# Side-chain swaps in a minibinder against a Nocardia DUF3558 protein

The target is a DUF3558 domain-containing protein from Nocardia.

Target sequence: MRGPVRAFAAVFALSVLTGCAVDLPGRSETRGGSPTAATQFDRLLRECEAVTETQIMEAVGGAGFPESYFHGAVCMWKVPATGGMVDVTFAWFENGTLGHEQQTARELGYEITPVTVQGATGFSQRRPGTPAACGLAAAWDGVITWWIQGTADPCETARTLMELTLERNV

Starting binder: NKEVEKMIKRGKKSVKKIIKAIKEVDEIIDELEEEKDDDDEEIKELIEEFEDIRMFLLVVLEYTKHLIYSLEKLR

Predicted starting complex, target first:
């Protein structure tokens, strides 16, 4: 069931994202002249370039070419590695707060662990009992998040990527 | 603005539904792991497939939260 489920999920995700983005007024910067809208577009481009694909491969112990999926403020990579596929997701919420992210983690029932990364306050979250995935959030001009699934220590993988992100943008 | 507040409320309701879906997938993974022994390739593959679905749901959750944050700026 590996192929059909993954192919179906990928196609479904693209269709959903495309459908939800219907009627974006095009690319005109004159759609309201909003400084917030222009800043958001610049940040989107920079956010998916917060780290290089080489840095992602090295952080996860990758053995093959990453497959990347970028849409809006969310960037996702699927990286072949010796232990299987690794899922890497990055997001930067300019209007986010650690409080909002912690509330989501509590609603999910995940364990929250306070952390500090490069001087930035944050937390990591994971499902109790199994370390298959870990999400790390840090306060920096809003909130930056990394979700890692499939490495031996996904919280440490997330911390490594957060360090690289903050070094580039601090 | 009444319309923006209504959209924010709908968005937050959508977030709660996505969170519930993730929790149901987490429960399925837990149940499969309790049934797994070292030799069960079919259970191992099912766990991996549900873990992939969970990651897609987390991406959808992140996107939905981003859009709600954008709506909140219009207040």
């Amino acid at each position: 069931m590996r192929g059909p489920v993954r192919a179906f999920a990928a196609v479904f995700a693209l269709s959903v994202l495309t459908g939800c983005a219907v009627d974006l007024p095009g690319r005109s910067e004159t759609r309201g002249g909003s400084p917030t809208a222009a800043t958001q577009f610049d940040r989107l481009l920079r956010e998916c370039e917060a780290v290089t694909e080489t840095q992602i491969m090295e952080a996860v112990g990758g053995a093959g070419f990453p497959e990347s999926y970028f849409h809006g403020a969310v960037c996702m990579w699927k990286v072949p590695a010796t232990g299987g596929m690794v899922d890497v997701t990055f997001a930067w919420f300019e209007n986010g707060t650690l409080g909002h992210e912690q509330q989501t983690a509590r609603e999910l029932g995940y364990e929250i662990t306070p952390v500090t990364v490069q001087g930035a306050t944050g937390f990591s979250q994971r499902r109790p009992g199994t370390p298959a995935a870990c999400g790390l959030a840090a306060a920096w001009d809003g909130v930056i998040t990394w979700w890692i699934q499939g490495t031996a220590d996904p919280c440490e993988t997330a911390r490594t990527l957060m360090e690289l992100t903050l070094e580039r943008n601090v | 603005n009444k319309e923006v507040e209504k959209m924010i409320k709908r968005g937050k309701k959508s977030v709660k539904k996505i969170i519930k879906a993730i929790k149901e997938v987490d429960e399925i993974i837990d149940e499969l792991e309790e049934e797994k022994d070292d030799d069960d390739e079919e259970i191992k593959e099912l766990i991996e497939e549900f873990e992939d679905i969970r990651m897609f749901l987390l991406v959808v959750l992140e996107y939905t939260k981003h859009l709600i944050y954008s709506l909140e700026k219009l207040r």

All structures and binding effects described here are predicted by computation, and none has been measured.

## Lys23→Glu/His66→Asn/Lys73→Ala

What happens when helix 1 has a charge reversed and helix 2 gets two smaller side chains?

Prediction: The mutant comes out far behind the starting design. Originally, Lys23 touches target Leu108 and hydrogen-bonds to the Glu107 backbone, His66 rests on target Ala73 and Phe93, and Lys73 meets target Asn95. The mutant cannot be placed reliably, so contacts cannot tell us which swap is responsible.

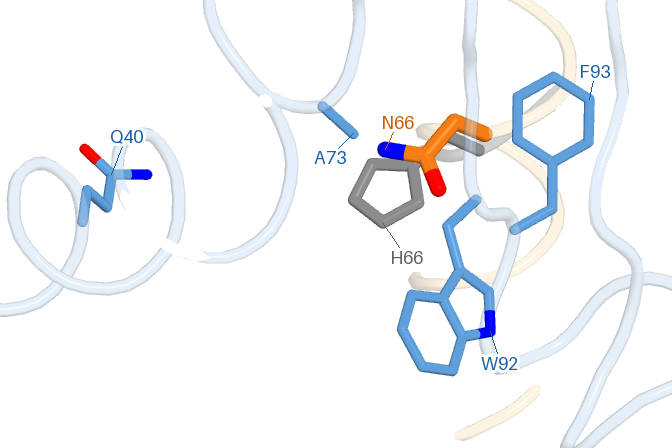
His66→Asn near target Ala73, Trp92 and Phe93, with the old side chain gray, the new one orange and target residues blue. The close-ups each come from a single predicted structure, whose polar contacts are dashed; a bond that most other predictions lack is treated as absent in the text.

## Ile22→Val/Phe56→Leu

Does trimming a hydrophobic residue on each helix matter?

Prediction: Modelled binding is about the same, and the starting design remains the current lead. Valine reaches target Leu108 as isoleucine does, and neither residue at binder position 56 holds a lasting contact.

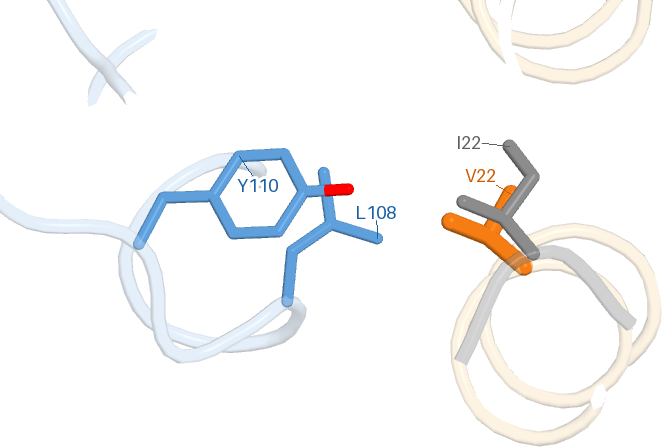
Ile22→Val beside target Leu108 and Tyr110.

## Lys23→Ser/Glu51→Thr

What if small hydroxyl side chains replace a charged residue on each helix?

Prediction: The pair is expected to hurt greatly. Ser23 loses lysine's hold on target Glu107 and Leu108. Thr51 still touches target Gln149, but the backbone hydrogen bond seen with Glu51 disappears. Either loss could contribute.

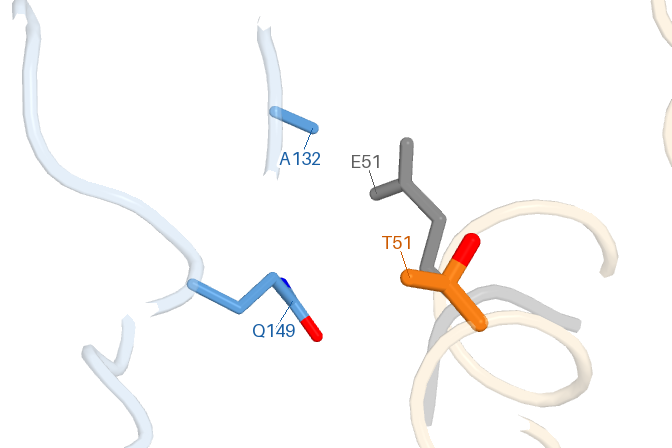
Glu51→Thr beside target Ala132 and Gln149.

## Met55→Phe/Lys73→Ala

How does helix 2 fare with a new ring midway and a shorter side chain near its end?

Prediction: This mutant comes out ahead and becomes the current lead. Phe55 keeps methionine's contacts with target Asp87 and Gln149 and adds Thr89 and Trp147, while Ala73 only grazes target Asn95, where lysine rested. A broad, flat ring plausibly covers the target's strands better, although the swaps are not tested separately.

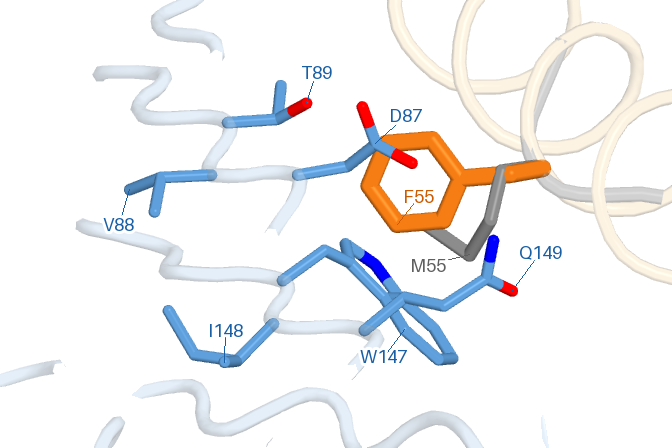
Met55→Phe among target Asp87, Thr89, Trp147 and Gln149, with the old binder laid onto the new pose.

## Asp26→Gln/Leu61→Ile/Glu62→Trp

What follows from replacing an acid on each helix and reshaping a leucine?

Prediction: Expected binding is much weaker. Gln26 loses aspartate's salt bridge to target Arg127 and hydrogen bond to Tyr110. Trp62 removes a negative charge near target Glu101 and adds packing, but gives up a hydrogen bond to target Thr145, and the binder shifts. Position 61 stays marginal. The lost polar contacts may outweigh the added surface.

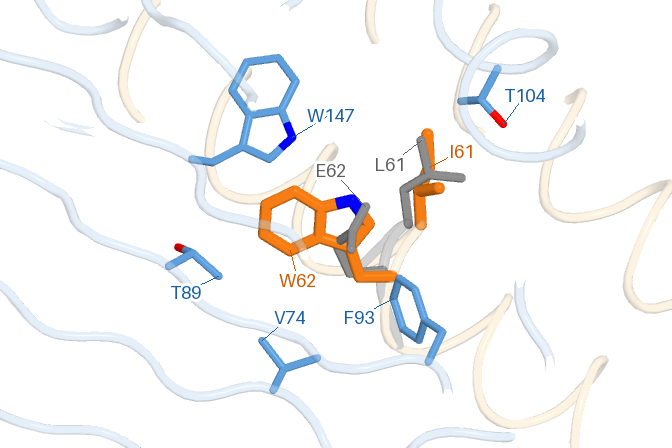
Glu62→Trp and Leu61→Ile near target Val74, Phe93, Thr104 and Trp147, with the old binder laid onto the new pose.

## Ile22→Phe/Lys65→Ser

Suppose a side chain grows on helix 1 while another shrinks on helix 2: what then?

Prediction: The mutant falls far behind the current lead. Phe22 keeps target Leu108 and also reaches Tyr110, but Ser65 loses lysine's salt bridge to target Glu101 and its packing against Phe93. Serine lacks both the length and the charge for that job, a likely cause.

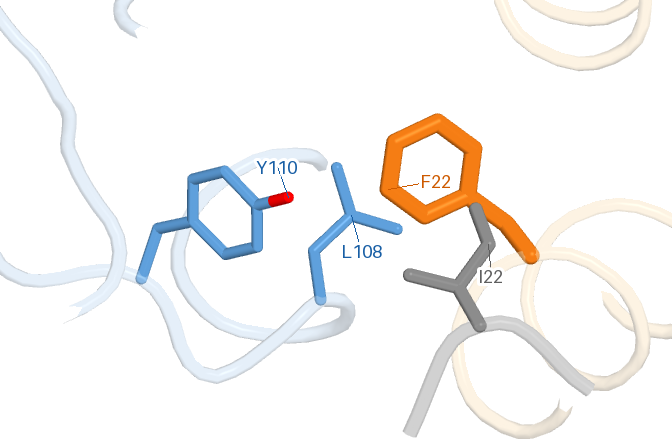
Ile22→Phe beside target Leu108 and Tyr110.

## Ile19→Asn/Ser70→Asn

What does an asparagine on each helix do?

Prediction: The mutant comes out about level and is not kept. Asn19 retains target Leu108 and trades Glu107 packing for a hydrogen bond to Tyr110. Asn70 bonds to target Asn95, where serine had no steady partner. However, the binder shifts, and its Ile22 and Lys23 leave target Leu108, so gains and losses may cancel.

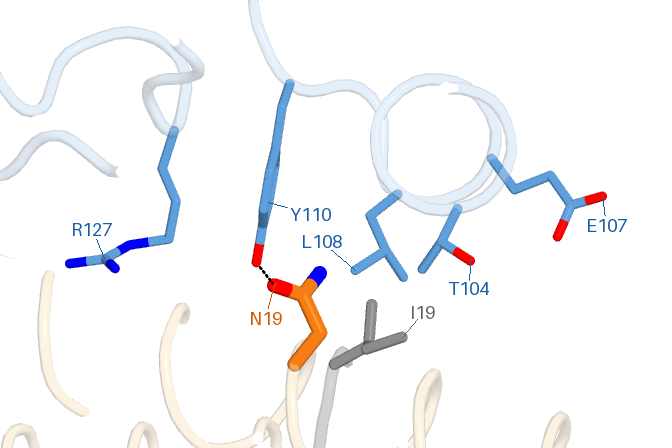
Ile19→Asn near target Glu107, Leu108 and Tyr110.

## Ile19→Gln/Asp30→Trp

How does helix 1 take an amide and a large aromatic ring?

Prediction: These swaps are expected to hurt badly. Gln19 preserves isoleucine's packing and adds a hydrogen bond to the backbone of target Thr104. Trp30 lies against target Arg127 and Thr130 but cannot replace aspartate's salt bridge. In the shifted pose, binder Glu33 also loses its bridge to that arginine, suggesting that charge pairing matters here.

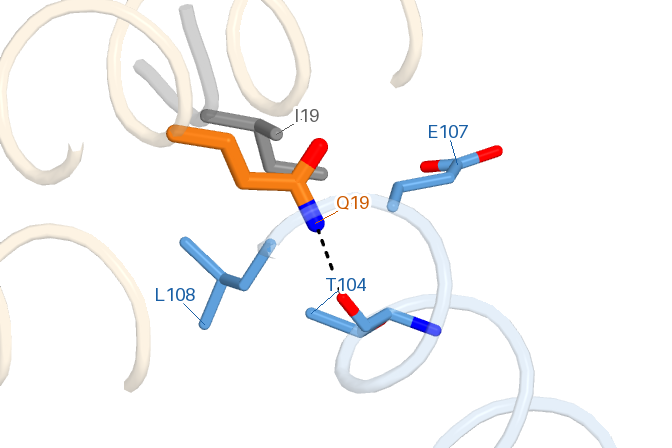
Ile19→Gln beside target Thr104, Glu107 and Leu108.

## Asp26→Glu/Val59→Met/Ser70→Asn

What if three side chains across the two helices grow longer?

Prediction: Computed binding is stronger, and all three swaps enter the current lead. Glu26 preserves aspartate's bonds to target Tyr110 and Arg127 and adds a backbone hydrogen bond with the latter. Met59, like valine, touches target Met76, and Asn70 again bonds to target Asn95. The added hydrogen bonds may explain the gain, but no swap is isolated.

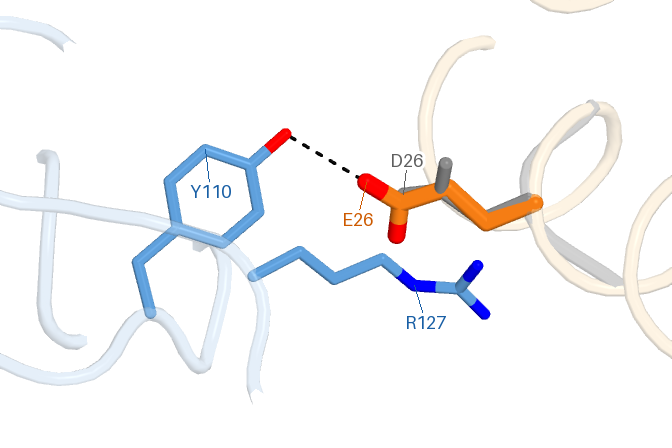
Asp26→Glu beside target Tyr110 and Arg127, with the old binder laid onto the new pose.

## Ile19→Leu/Phe55→Met/Asn70→Ser

What comes of restoring two original helix 2 residues alongside a leucine in helix 1?

Prediction: The mutant lands far behind. Leu19 keeps isoleucine's partners, but Met55 loses the ring's contacts with target Thr89, Ala133 and Ile148, and Ser70 drops the hydrogen bond to target Asn95. The reversions are therefore the likelier cause.

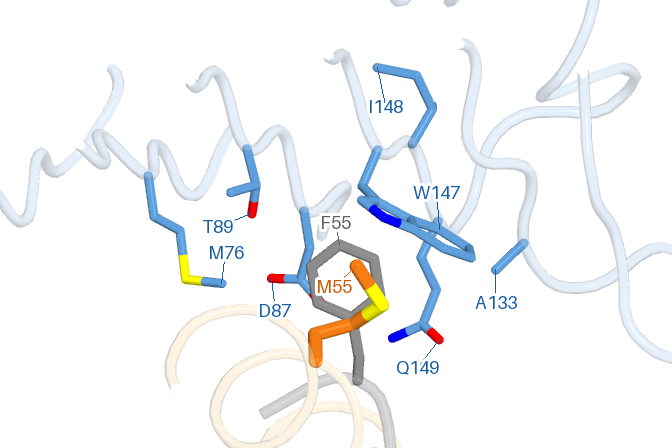
Phe55→Met among target Asp87, Thr89, Ala133, Trp147, Ile148 and Gln149.

## Ile19→Arg/Arg54→Asp/His66→Tyr

How do a new charge on helix 1, and a reversed charge and larger ring on helix 2, add up?

Prediction: Modelled binding is far weaker. Arg19 touches target Thr104 and Leu108 but leaves Glu107, forming no salt bridge. Asp54 loses arginine's hydrogen bond to target Tyr110, while Tyr66 keeps histidine's partners. Shortening residue 54 may cost something, though the other swaps could too.

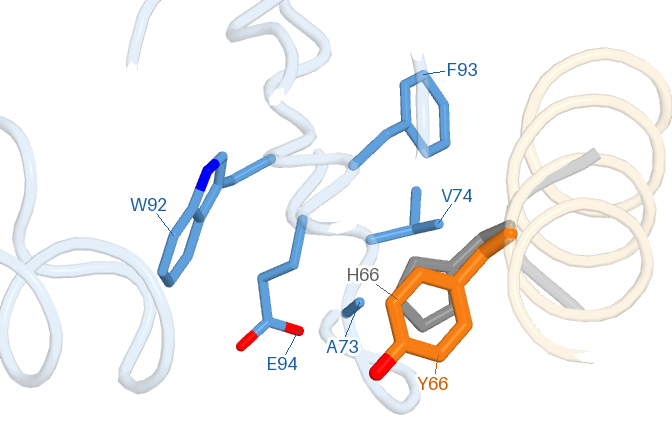
His66→Tyr near target Ala73, Val74 and Phe93.

## Glu26→Trp/Phe55→Thr

What if helix 1 gains a ring and helix 2 gives one up?

Prediction: The combination is expected to hurt. Trp26 still hydrogen-bonds to target Tyr110 but has no charge to pair with Arg127. Thr55 bonds to target Asp87 yet loses the ring's packing on Thr89, Trp147 and Gln149, and the binder shifts. A small polar residue probably covers too little of this surface.

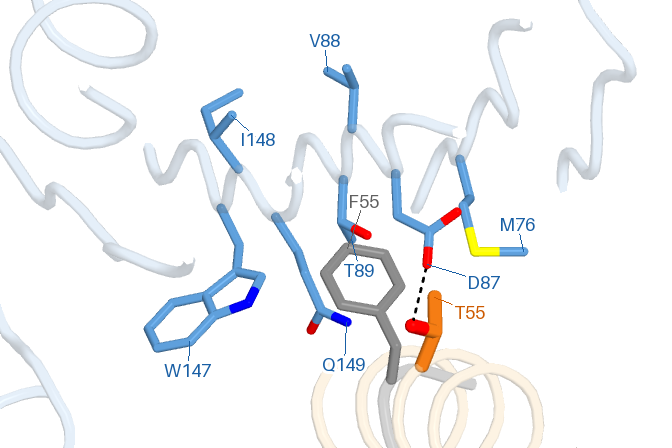
Phe55→Thr among target Met76, Asp87, Thr89 and Trp147.

## Leu58→Phe/Tyr63→Met

And if one ring is added and another removed within helix 2?

Prediction: The mutant comes out ahead and takes over as the current lead. Phe58 keeps leucine's contact with target Trp147 and exchanges Tyr110 for Thr89. Met63 stays against target His71 and Val74 without tyrosine's hydrogen bond to the His71 backbone. The binder resettles, and its Glu51 bonds to target Arg127 and Gln149. Aromatic packing and the new pose may both contribute.

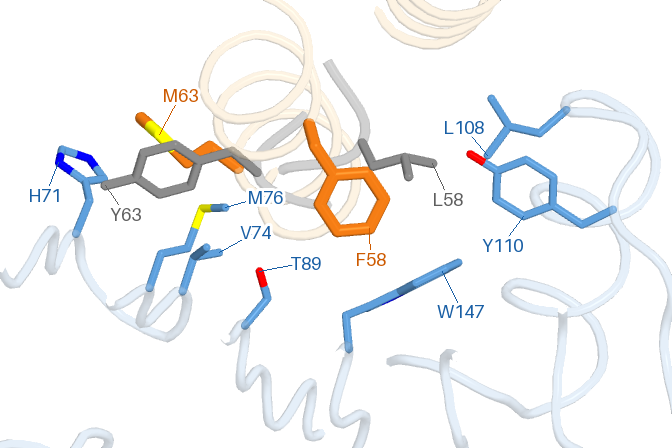
Tyr63→Met and Leu58→Phe near target His71, Val74, Thr89 and Trp147.

## Ile19→Val/Phe58→Glu/Tyr69→Phe

What results from trimming a residue on each helix and placing an acid at position 58?

Prediction: Expected binding is much weaker. Val19 loses target Glu107, and binder Phe69 lacks the hydroxyl that bonded to target Glu101. Glu58 leaves target Thr89 and Trp147 for a salt bridge with Arg127, which apparently cannot repay the combined losses.

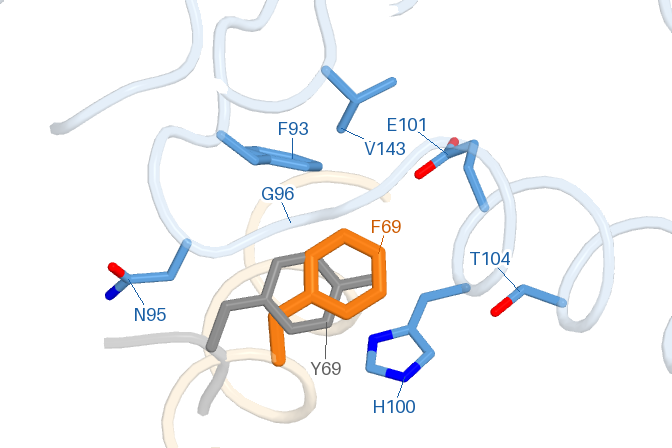
Binder Tyr69→Phe near target Phe93, Gly96, His100 and Glu101.

## Ile19→Gln/Arg54→Glu

How does glutamine on helix 1 combine with a charge reversal on helix 2?

Prediction: The mutant comes out behind. Gln19 keeps target Leu108 and now hydrogen-bonds to Glu107. Glu54 removes a positive charge near target Arg127, yet hardly reaches it and loses the bond to Tyr110. Binder Glu51 also loses its bonds to target Arg127 and Gln149, so a disturbed polar network may be responsible.

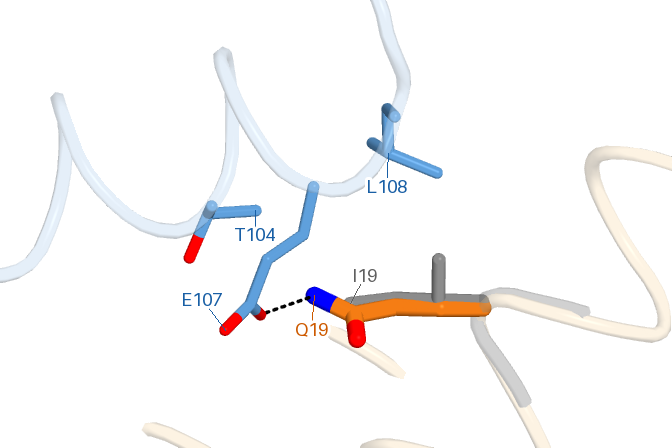
Ile19→Gln beside target Thr104, Glu107 and Leu108.

## Arg54→Lys/Ala73→Glu

What do a different base and a new acid do on helix 2?

Prediction: Computed binding is essentially unchanged, and the current lead stays. Lys54 loses the hydrogen bond to target Tyr110, while Glu73 touches target Asn95 as alanine does. Target Arg127 switches its salt bridge from binder Glu51 to Asp30, perhaps evening things out.

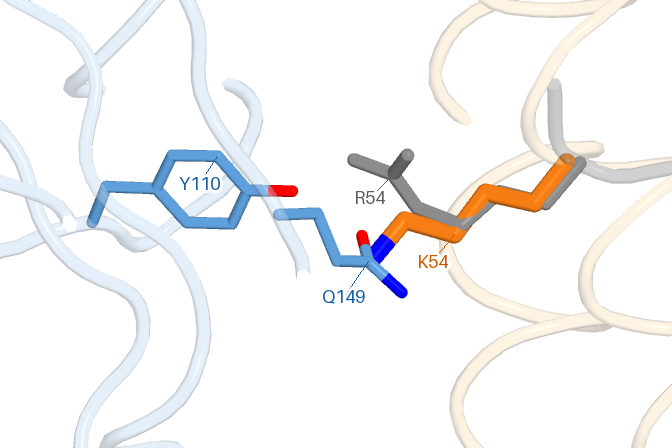
Arg54→Lys near target Tyr110 and Gln149, with the old binder laid onto the new pose.

## Asp26→Glu/Met55→Phe/Leu58→Phe/Val59→Met/Tyr63→Met/Ser70→Asn/Lys73→Ala

The best design carries these seven swaps. It comes out far ahead of the start in the prediction, with a confidently modelled interface.

Final binder: NKEVEKMIKRGKKSVKKIIKAIKEVEEIIDELEEEKDDDDEEIKELIEEFEDIRFFLFMVLEMTKHLIYNLEALR

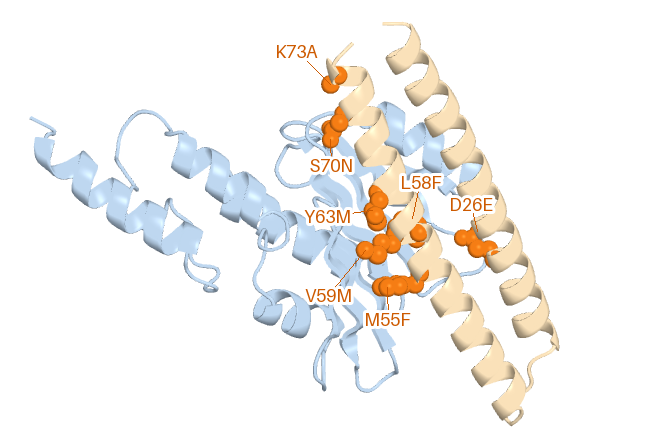
The final complex, with the target pale blue, the binder pale orange and side chains that differ from the start as orange spheres.

What, then, does this target want? On binder helix 2, the predictions favor large hydrophobic side chains over the target's strands. Phe58 covers target Thr89 and Trp147, while Phe55 ends up against target Tyr69, Met76, Lys78 and Asp87. Flexible Met59 and Met63 extend this patch. Further along, binder Lys65 and Tyr69 both lie against target Phe93 and bond to Glu101, and the amide of binder Asn70 suits target Asn95.

On helix 1, the predictions favor an acid at position 26, facing target Tyr110 and Arg127, with Ile19, Ile22 and Lys23 around target Leu108. Positions 19 and 22 tolerate some change.

The predictions disfavor mutants that remove the rings at 55 or 58, replace the acids at 26 or 30 with neutral residues, put an acid at 54, or cut Lys23 or Lys65 down to serine. Because every mutant combines swaps, these preferences remain inferences about individual positions.